The target is the putative N-acetyltransferase YycN from Bacillales.

Target sequence: MVTLQPMNDSAFQAYIATALPEYANEHVKSGDWAKEEAMEKADMQFKQLLPEGIRTKGHYLFSLVHNDQKIGMLWVKLTETAHDQSAFIYDIKVDEAYQGQGLGKATMTALDSFARSKGIKTIKLHVFAHNTRALSLYKKMNYQITDYYMMKKV

Starting minibinder sequence: MTYEEYLAKRAELIAWFKEYQASGKEEIDILKGNAFINLLYGAIEYYEKNGPQSEEEERLYKENKEYLEQATLAVDRYFQKKFAF

A model of the two together, with the target as the first chain:
Amino acid sequence: MVTLQPMNDSAFQAYIATALPEYANEHVKSGDWAKEEAMEKADMQFKQLLPEGIRTKGHYLFSLVHNDQKIGMLWVKLTETAHDQSAFIYDIKVDEAYQGQGLGKATMTALDSFARSKGIKTIKLHVFAHNTRALSLYKKMNYQITDYYMMKKV
Amino acid sequence: MTYEEYLAKRAELIAWFKEYQASGKEEIDILKGNAFINLLYGAIEYYEKNGPQSEEEERLYKENKEYLEQATLAVDRYFQKKFAF
């Protein structure tokens, strides 16, 4: 059983310190960003996305807790309008030491419960094609592909 | 910020937002989008605490809530199409 624990300021700062280089690296891997520009772009996007940091309205950042141990994190944004009750997963990570124990599925189950408690009808995400582990988890959790973004070098 | 300064800034950001909506661009200017959202939140919170004191203030309050919804969706679309892990 995985519990969603709201991050405090310390946990948030620790998360950002690791998330920025990871996010930059994923965009370099996808071919979207030049390696030399990646960290500056990542920093700019995080500051624009979370202009009030951990207090940015609609954004929920959690530590994942299992057996009193922090095993990862979840960042979700809720949209709660008359015509759109959706959640978007910005980041989800189960730390390597805790992988292979069904905790990814347990995390997604906890997210479903949280979303339902907020009246959310759909959960959305965007995942890079090369992130095959995350893709496998989402397929197991009955996520449906809505779009492909594709490129070709000539 | 005075009420007149608020109204002037609001009018400026509404004009910008309407131009953005009419342009058909998918990518909103995030700095202006965030500024608009922050202005709207502040005004909405003020009226929810104090109550609107006139028909004009009631109209602005309702319009601010509608713009907040639209601006939030536009900013969300920008990040949700680009942000991935």
């Amino acid at each position: 059983m995985v519990t969603l624990q709201p991050m405090n300021d310390s946990a948030f700062q620790a998360y950002i310190a690791t998330a920025l280089p990871e996010y930059a690296n994923e965009h370099v891997k996808s071919g979207d960003w030049a390696k030399e520009e990646a960290m500056e772009k990542a920093d700019m996007q995080f500051k624009q996305l979370l202009p009030e940091g951990i207090r940015t309205k609609g954004h929920y950042l959690f530590s994942l807790v299992h057996n009193d141990q922090k095993i990862g994190m979840l960042w979700v944004k809720l949209t709660e309008t008359a015509h759109d009750q959706s959640a978007f997963i910005y980041d989800i990570k189960v730390d390597e030491a805790y992988q292979g124990q069904g905790l990814g599925k347990a995390t997604m189950t906890a997210l479903d419960s949280f979303a339902r408690s907020k009246g959310i009808k759909t959960i959305k995400l965007h995942v890079f094609a090369h992130n095959t582990r995350a893709l496998s988890l989402y397929k197991k959790m009955n996520y449906q592909i809505t779009d492909y973004y594709m490129m070709k070098k000539v | 910020m005075t009420y007149e300064e608020y109204l002037a800034k609001r009018a400026e950001l509404i004009a910008w937002f309407k131009e953005y909506q009419a342009s058909g661009k998918e990518e909103i200017d995030i700095l202006k989008g965030n500024a608009f959202i922050n202005l709207l939140y502040g005004a909405i919170e003020y009226y929810e605490k104090n109550g609107p004191q006139s028909e004009e203030e009631e109209r602005l309050y309702k319009e601010n809530k509608e713009y907040l919804e639209q601006a939030t969706l536009a900013v969300d679309r920008y990040f949700q199409k680009k942000f991935a892990f």

Structures and outcomes are computed rather than measured, with each effect drawn from a comparison of predicted interfaces.

## Candidate 1: D76->Y and K81->S

In binder helix 3, D76 forms a salt bridge with target K77 and a hydrogen bond to T79, while binder K81 grazes target H126. Predicted affinity decreases, so the start remains the running best. The variant cannot be placed reliably. Losing the charge pair is a plausible cause, although neither substitution is tested alone.

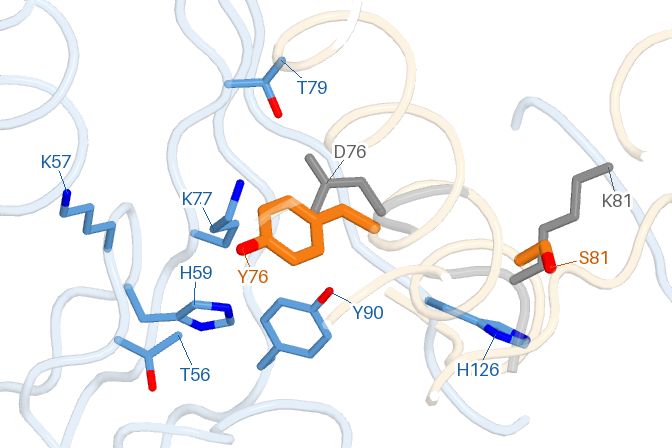
D76->Y and K81->S overlaid on the earlier pose, with old side chains gray, new ones orange and target residues, including K77, T79 and H126, blue. Throughout, dashed lines are the polar contacts of just the one model drawn; the text follows the consensus of the predictions, so the two can differ.

## Candidate 2: E69->D

Binder E69, in helix 3, rests against target T81 and hydrogen-bonds to it. Shortening the side chain increases predicted affinity, and D69 is carried forward. The aspartate still touches T81 but bonds to the target's A82 backbone. Binder L73 also gains contact with T81, and binder Q80 a hydrogen bond to target K124, suggesting that the shorter acid seats the helix better.

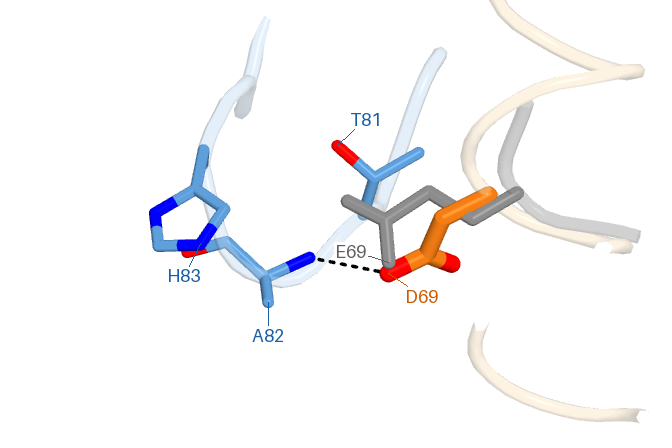
E69->D beside target T81, A82 and H83.

## Candidate 3: L73->R and K81->N

On helix 3, binder L73 lies against target T81 and D84, while binder K81 only brushes H126. Predicted affinity falls sharply below the running best, and no dependable binding mode emerges. A long, charged arginine may fit poorly in leucine's place, but N81 could contribute.

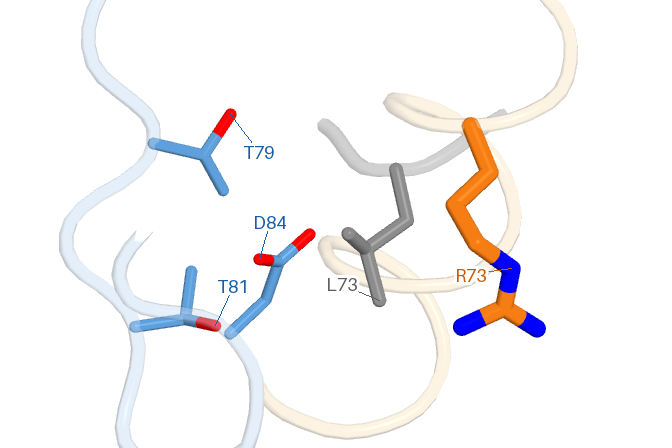
L73->R beside target T79, T81 and D84.

## Candidate 4: I30->L

Binder I30, in helix 2, contacts target Q48. Leucine causes a large decrease in predicted affinity and leaves the binder's placement uncertain. The two residues are similar in size and hydrophobicity, so branching may matter, but the contacts do not explain so large an effect.

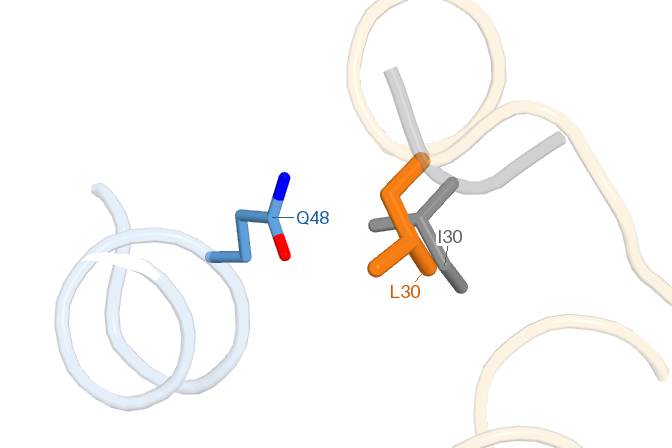
I30->L beside target Q48.

## Candidate 5: L73->N

This substitution changes only the binder leucine that meets target T81 and D84. Predicted affinity decreases. N73 merely skims target T79 and D84, and binder D69 loses its bond to the A82 backbone. Leucine's nonpolar bulk probably steadies this stretch of helix against the target.

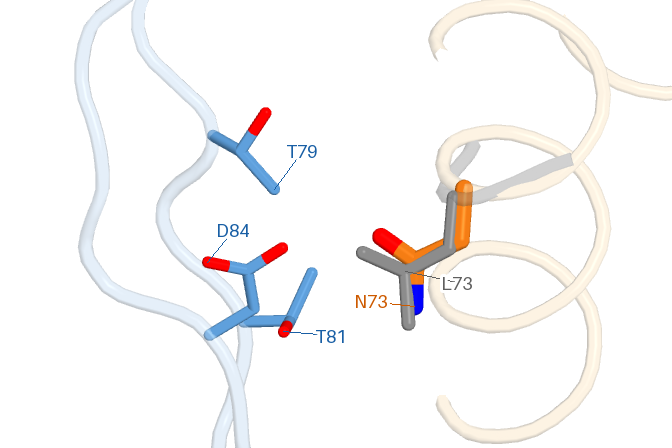
L73->N with target T79, T81 and D84.

## Candidate 6: A84->K

A84, in the binder's C-terminal loop, touches target H126 and F128. With lysine, predicted affinity increases, and K84 joins D69 in the running best. K84 keeps only the H126 contact, while binder F83 gains one with target Q45. The benefit may come from a small repositioning of the tail, since no new salt bridge appears.

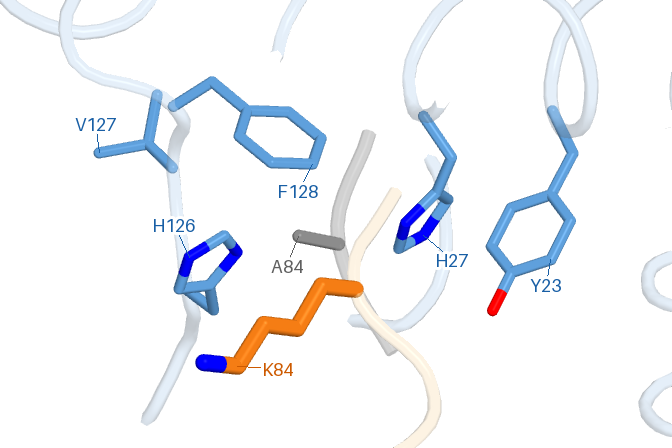
A84->K near target Y23, H27, H126 and F128.

## Candidate 7: L68->Y

Binder L68, in helix 3, has no consistent contact with the target. Tyrosine lowers predicted affinity greatly, and the complex is not modelled with confidence. Interface contacts offer no explanation, though the larger ring might disturb the binder's own packing.

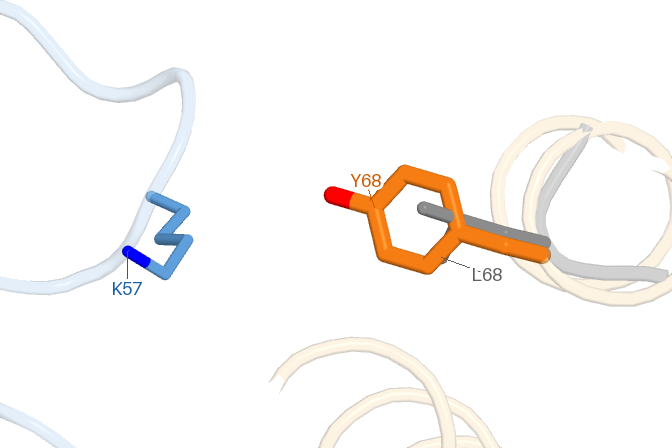
L68->Y overlaid on the earlier pose, near target K57.

## Candidate 8: F83->P

In the binder's tail, F83 nestles among target Y23, Q45, F46, L49, W75 and Y90. A steep decrease in predicted affinity follows, with no reliable docking geometry. Proline removes the aromatic ring from a largely hydrophobic pocket and restricts the backbone, and either could be responsible.

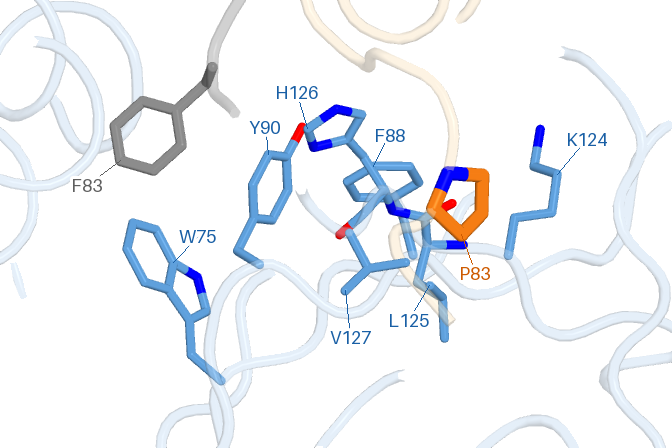
F83->P overlaid on the earlier pose, near target W75, F88 and Y90.

## Candidate 9: D76->K

This substitution reverses the charge of binder D76, the partner of target K77 and T79. Predicted affinity decreases sharply. The new contacts are uncertain, but lysine probably replaces attraction to K77 with repulsion. Together with candidate 1, this points to a preference for an acid here.

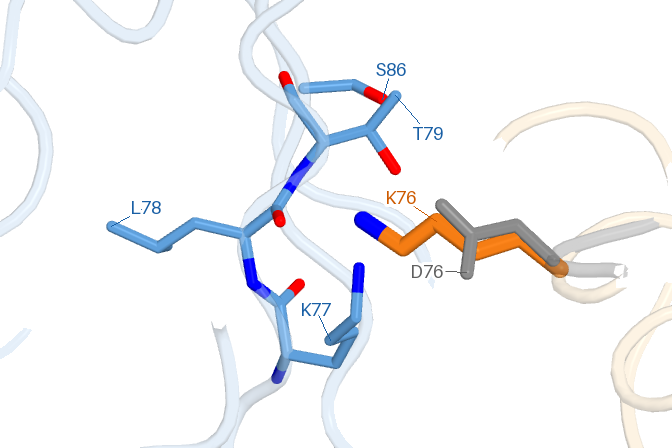
D76->K overlaid on the earlier pose, near target K77 and T79.

## Candidate 10: K84->D and F85->Y

Binder K84 touches target H126, and the binder's terminal F85 contacts target A19, Y23, F46 and D91. The pair produces a large drop in predicted affinity and no trustworthy arrangement of the chains. Reversing a charge or burying a hydroxyl could each be costly, and their effects cannot be separated.

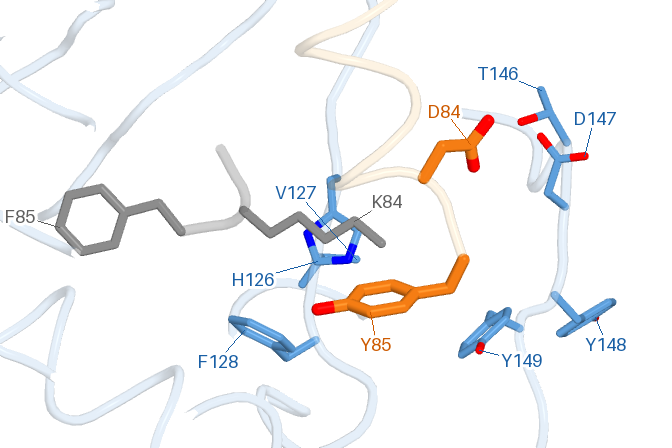
K84->D and F85->Y overlaid on the earlier pose, near target H126, F128 and Y148.

## Candidate 11: Q80->H

From helix 3, binder Q80 leans on target F88 and hydrogen-bonds to K124. Histidine decreases predicted affinity. It retains the F88 contact but loses the bond, presumably because its ring cannot position an acceptor as the flexible glutamine does.

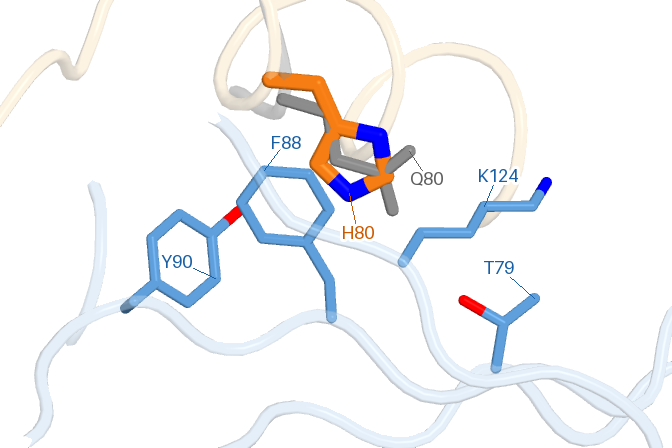
Q80->H beside target F88, Y90 and K124.

## Candidate 12: F83->T

Threonine replaces the binder ring in the pocket lined by target Y23, F46, L49, W75 and Y90. Predicted affinity goes down. T83 reaches only Y23 and Y90, although binder K84 picks up target F128 and binder F85 picks up W75. These additions apparently fail to offset the lost hydrophobic packing.

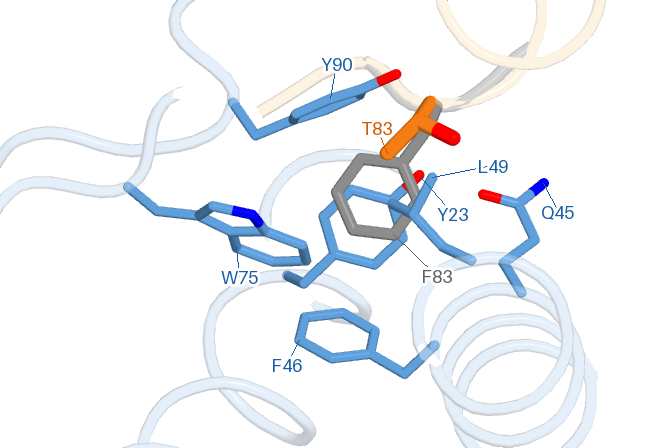
F83->T among target Y23, F46, W75 and Y90.

## Candidate 13: E45->D and F83->E

Binder E45, in helix 2, forms a salt bridge with target K57, while binder F83 occupies the aromatic pocket. Together the substitutions strongly decrease predicted affinity, leaving the binding mode unresolved. A carboxylate is probably unwelcome in that pocket, but shortening E45 may also play a part.

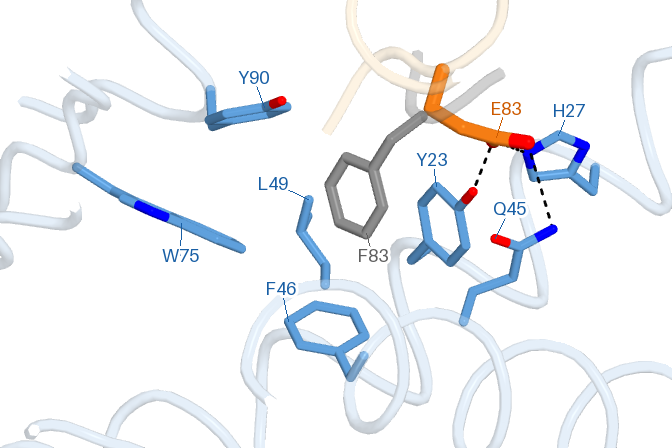
F83->E among target Y23, F46, L49 and W75.

## Candidate 14: F83->Q

Here an amide replaces the binder ring that meets target Y23, F46, W75 and their neighbors. The decrease in predicted affinity is large. Q83 hydrogen-bonds to target Y23 and touches F88 and Y90. Elsewhere in the binder, Q80 trades its bond to target K124 for a backbone hydrogen bond with H126, K84 gains target F128, and F85 loses Y23. The new polar contacts seem a poor exchange for aromatic burial.

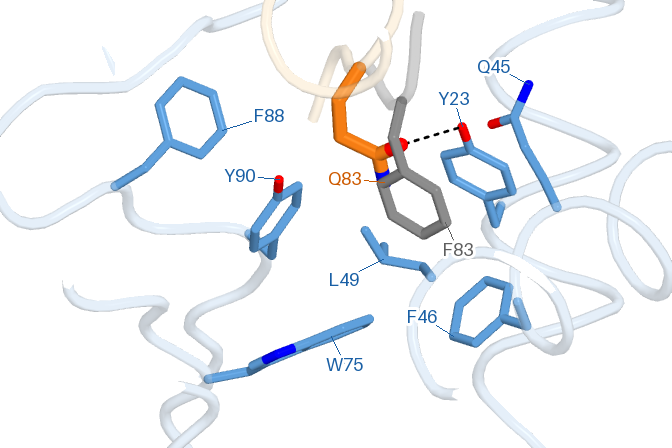
F83->Q among target Y23, F88 and Y90.

## Candidate 15: D69->P

Binder D69 touches target T81 and bonds to the A82 backbone. Predicted affinity drops steeply with proline, and the binder has no well-defined placement. Proline cannot make the side-chain hydrogen bond and may also distort helix 3.

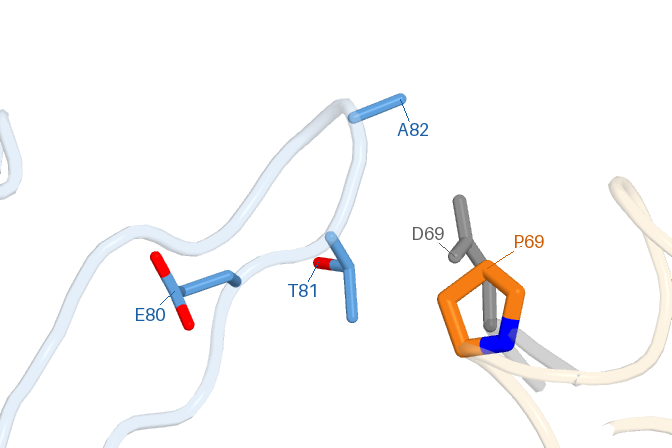
D69->P overlaid on the earlier pose, near target E80, T81 and A82.

## Candidate 16: D69->Q and K84->L

Two binder charges are removed: D69, against target T81 and A82, and K84, against target H126. The result is a major decrease in predicted affinity, with contacts too uncertain to interpret. Glutamine may be too long for the A82 bond, or leucine unsuited to the tail, but neither effect is isolated.

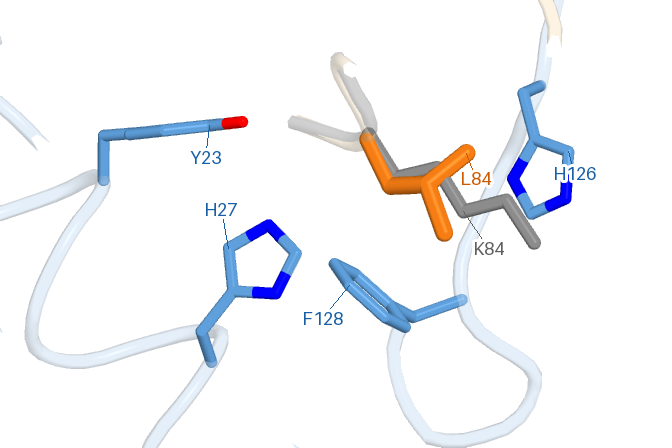
K84->L near target Y23, H27, H126 and F128.

## Candidate 17: Y6->F and F79->A

Binder Y6, in helix 1, makes no persistent target contact, whereas F79, in helix 3, sits against target Q48, L49 and Y90. Predicted affinity increases, and both substitutions are kept.

F6 still has no steady partner on the target, and A79 scarcely reaches L49 and Y90. Binder L31, T72 and D76 gain packing against target Q48, T81 and K77, respectively. Binder E45 loses its salt bridge to K57, and binder F83 leaves target Y23 and F46. Removing the ring at position 79 may let the helix and tail settle differently, although the gain cannot be assigned to either substitution alone.

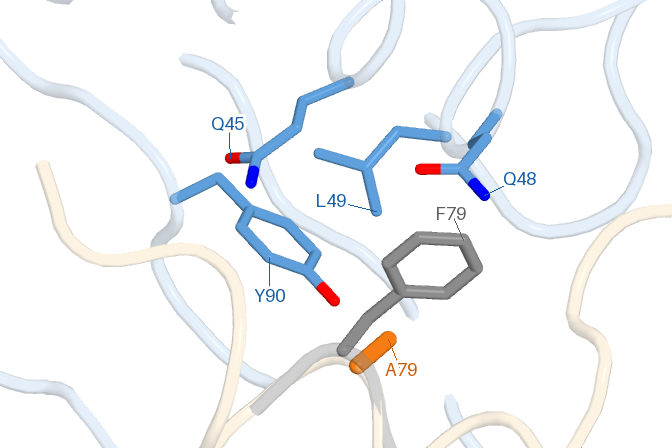
F79->A beside target Q45, Q48, L49 and Y90.

## Final design and target preferences

Candidate 17 ranks best overall, combining Y6->F, E69->D, F79->A and A84->K. Its predicted affinity is far above that of the start, and its interface is modelled with confidence.

Final sequence: MTYEEFLAKRAELIAWFKEYQASGKEEIDILKGNAFINLLYGAIEYYEKNGPQSEEEERLYKENKEYLDQATLAVDRYAQKKFKF

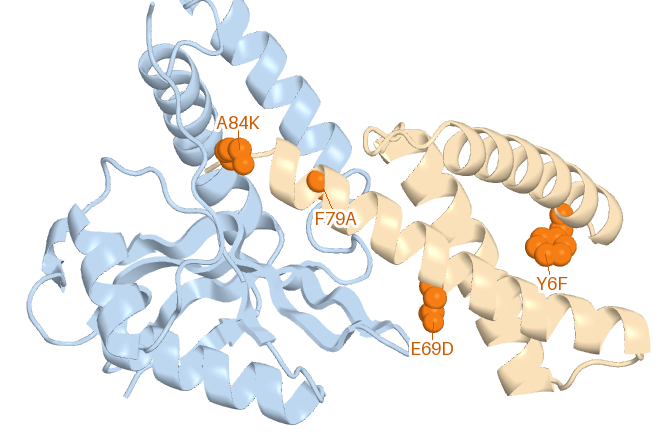
The final complex, with the target pale blue, the binder pale orange and side chains that differ from the start as orange spheres.

The predictions favor an aromatic binder tail against the target's hydrophobic pocket. In the final model, binder F85 lies among target Y23, F46, L49, W75, Y90 and D91, while binder F83 covers Q45, Q48 and L49. Between them, lysine is preferred to alanine at position 84, where it touches target H126 and makes a backbone hydrogen bond with H27.

Along binder helix 3, the favored side chains are a short acid at 69 for target T81 and A82, leucine at 73 for T81 and D84, an acid at 76 for K77 and T79, and glutamine at 80 for F88 and K124. Position 79 can be small, at least alongside F6. On helix 2, binder L31 meets target Q48 and P51, and binder Y41 meets K57.

The predictions argue against polar replacements at binder positions 73 and 83, a positive charge at 76, histidine at 80, and proline at 69 or 83. They also favor keeping binder I30 and L68, for reasons the contacts leave unclear.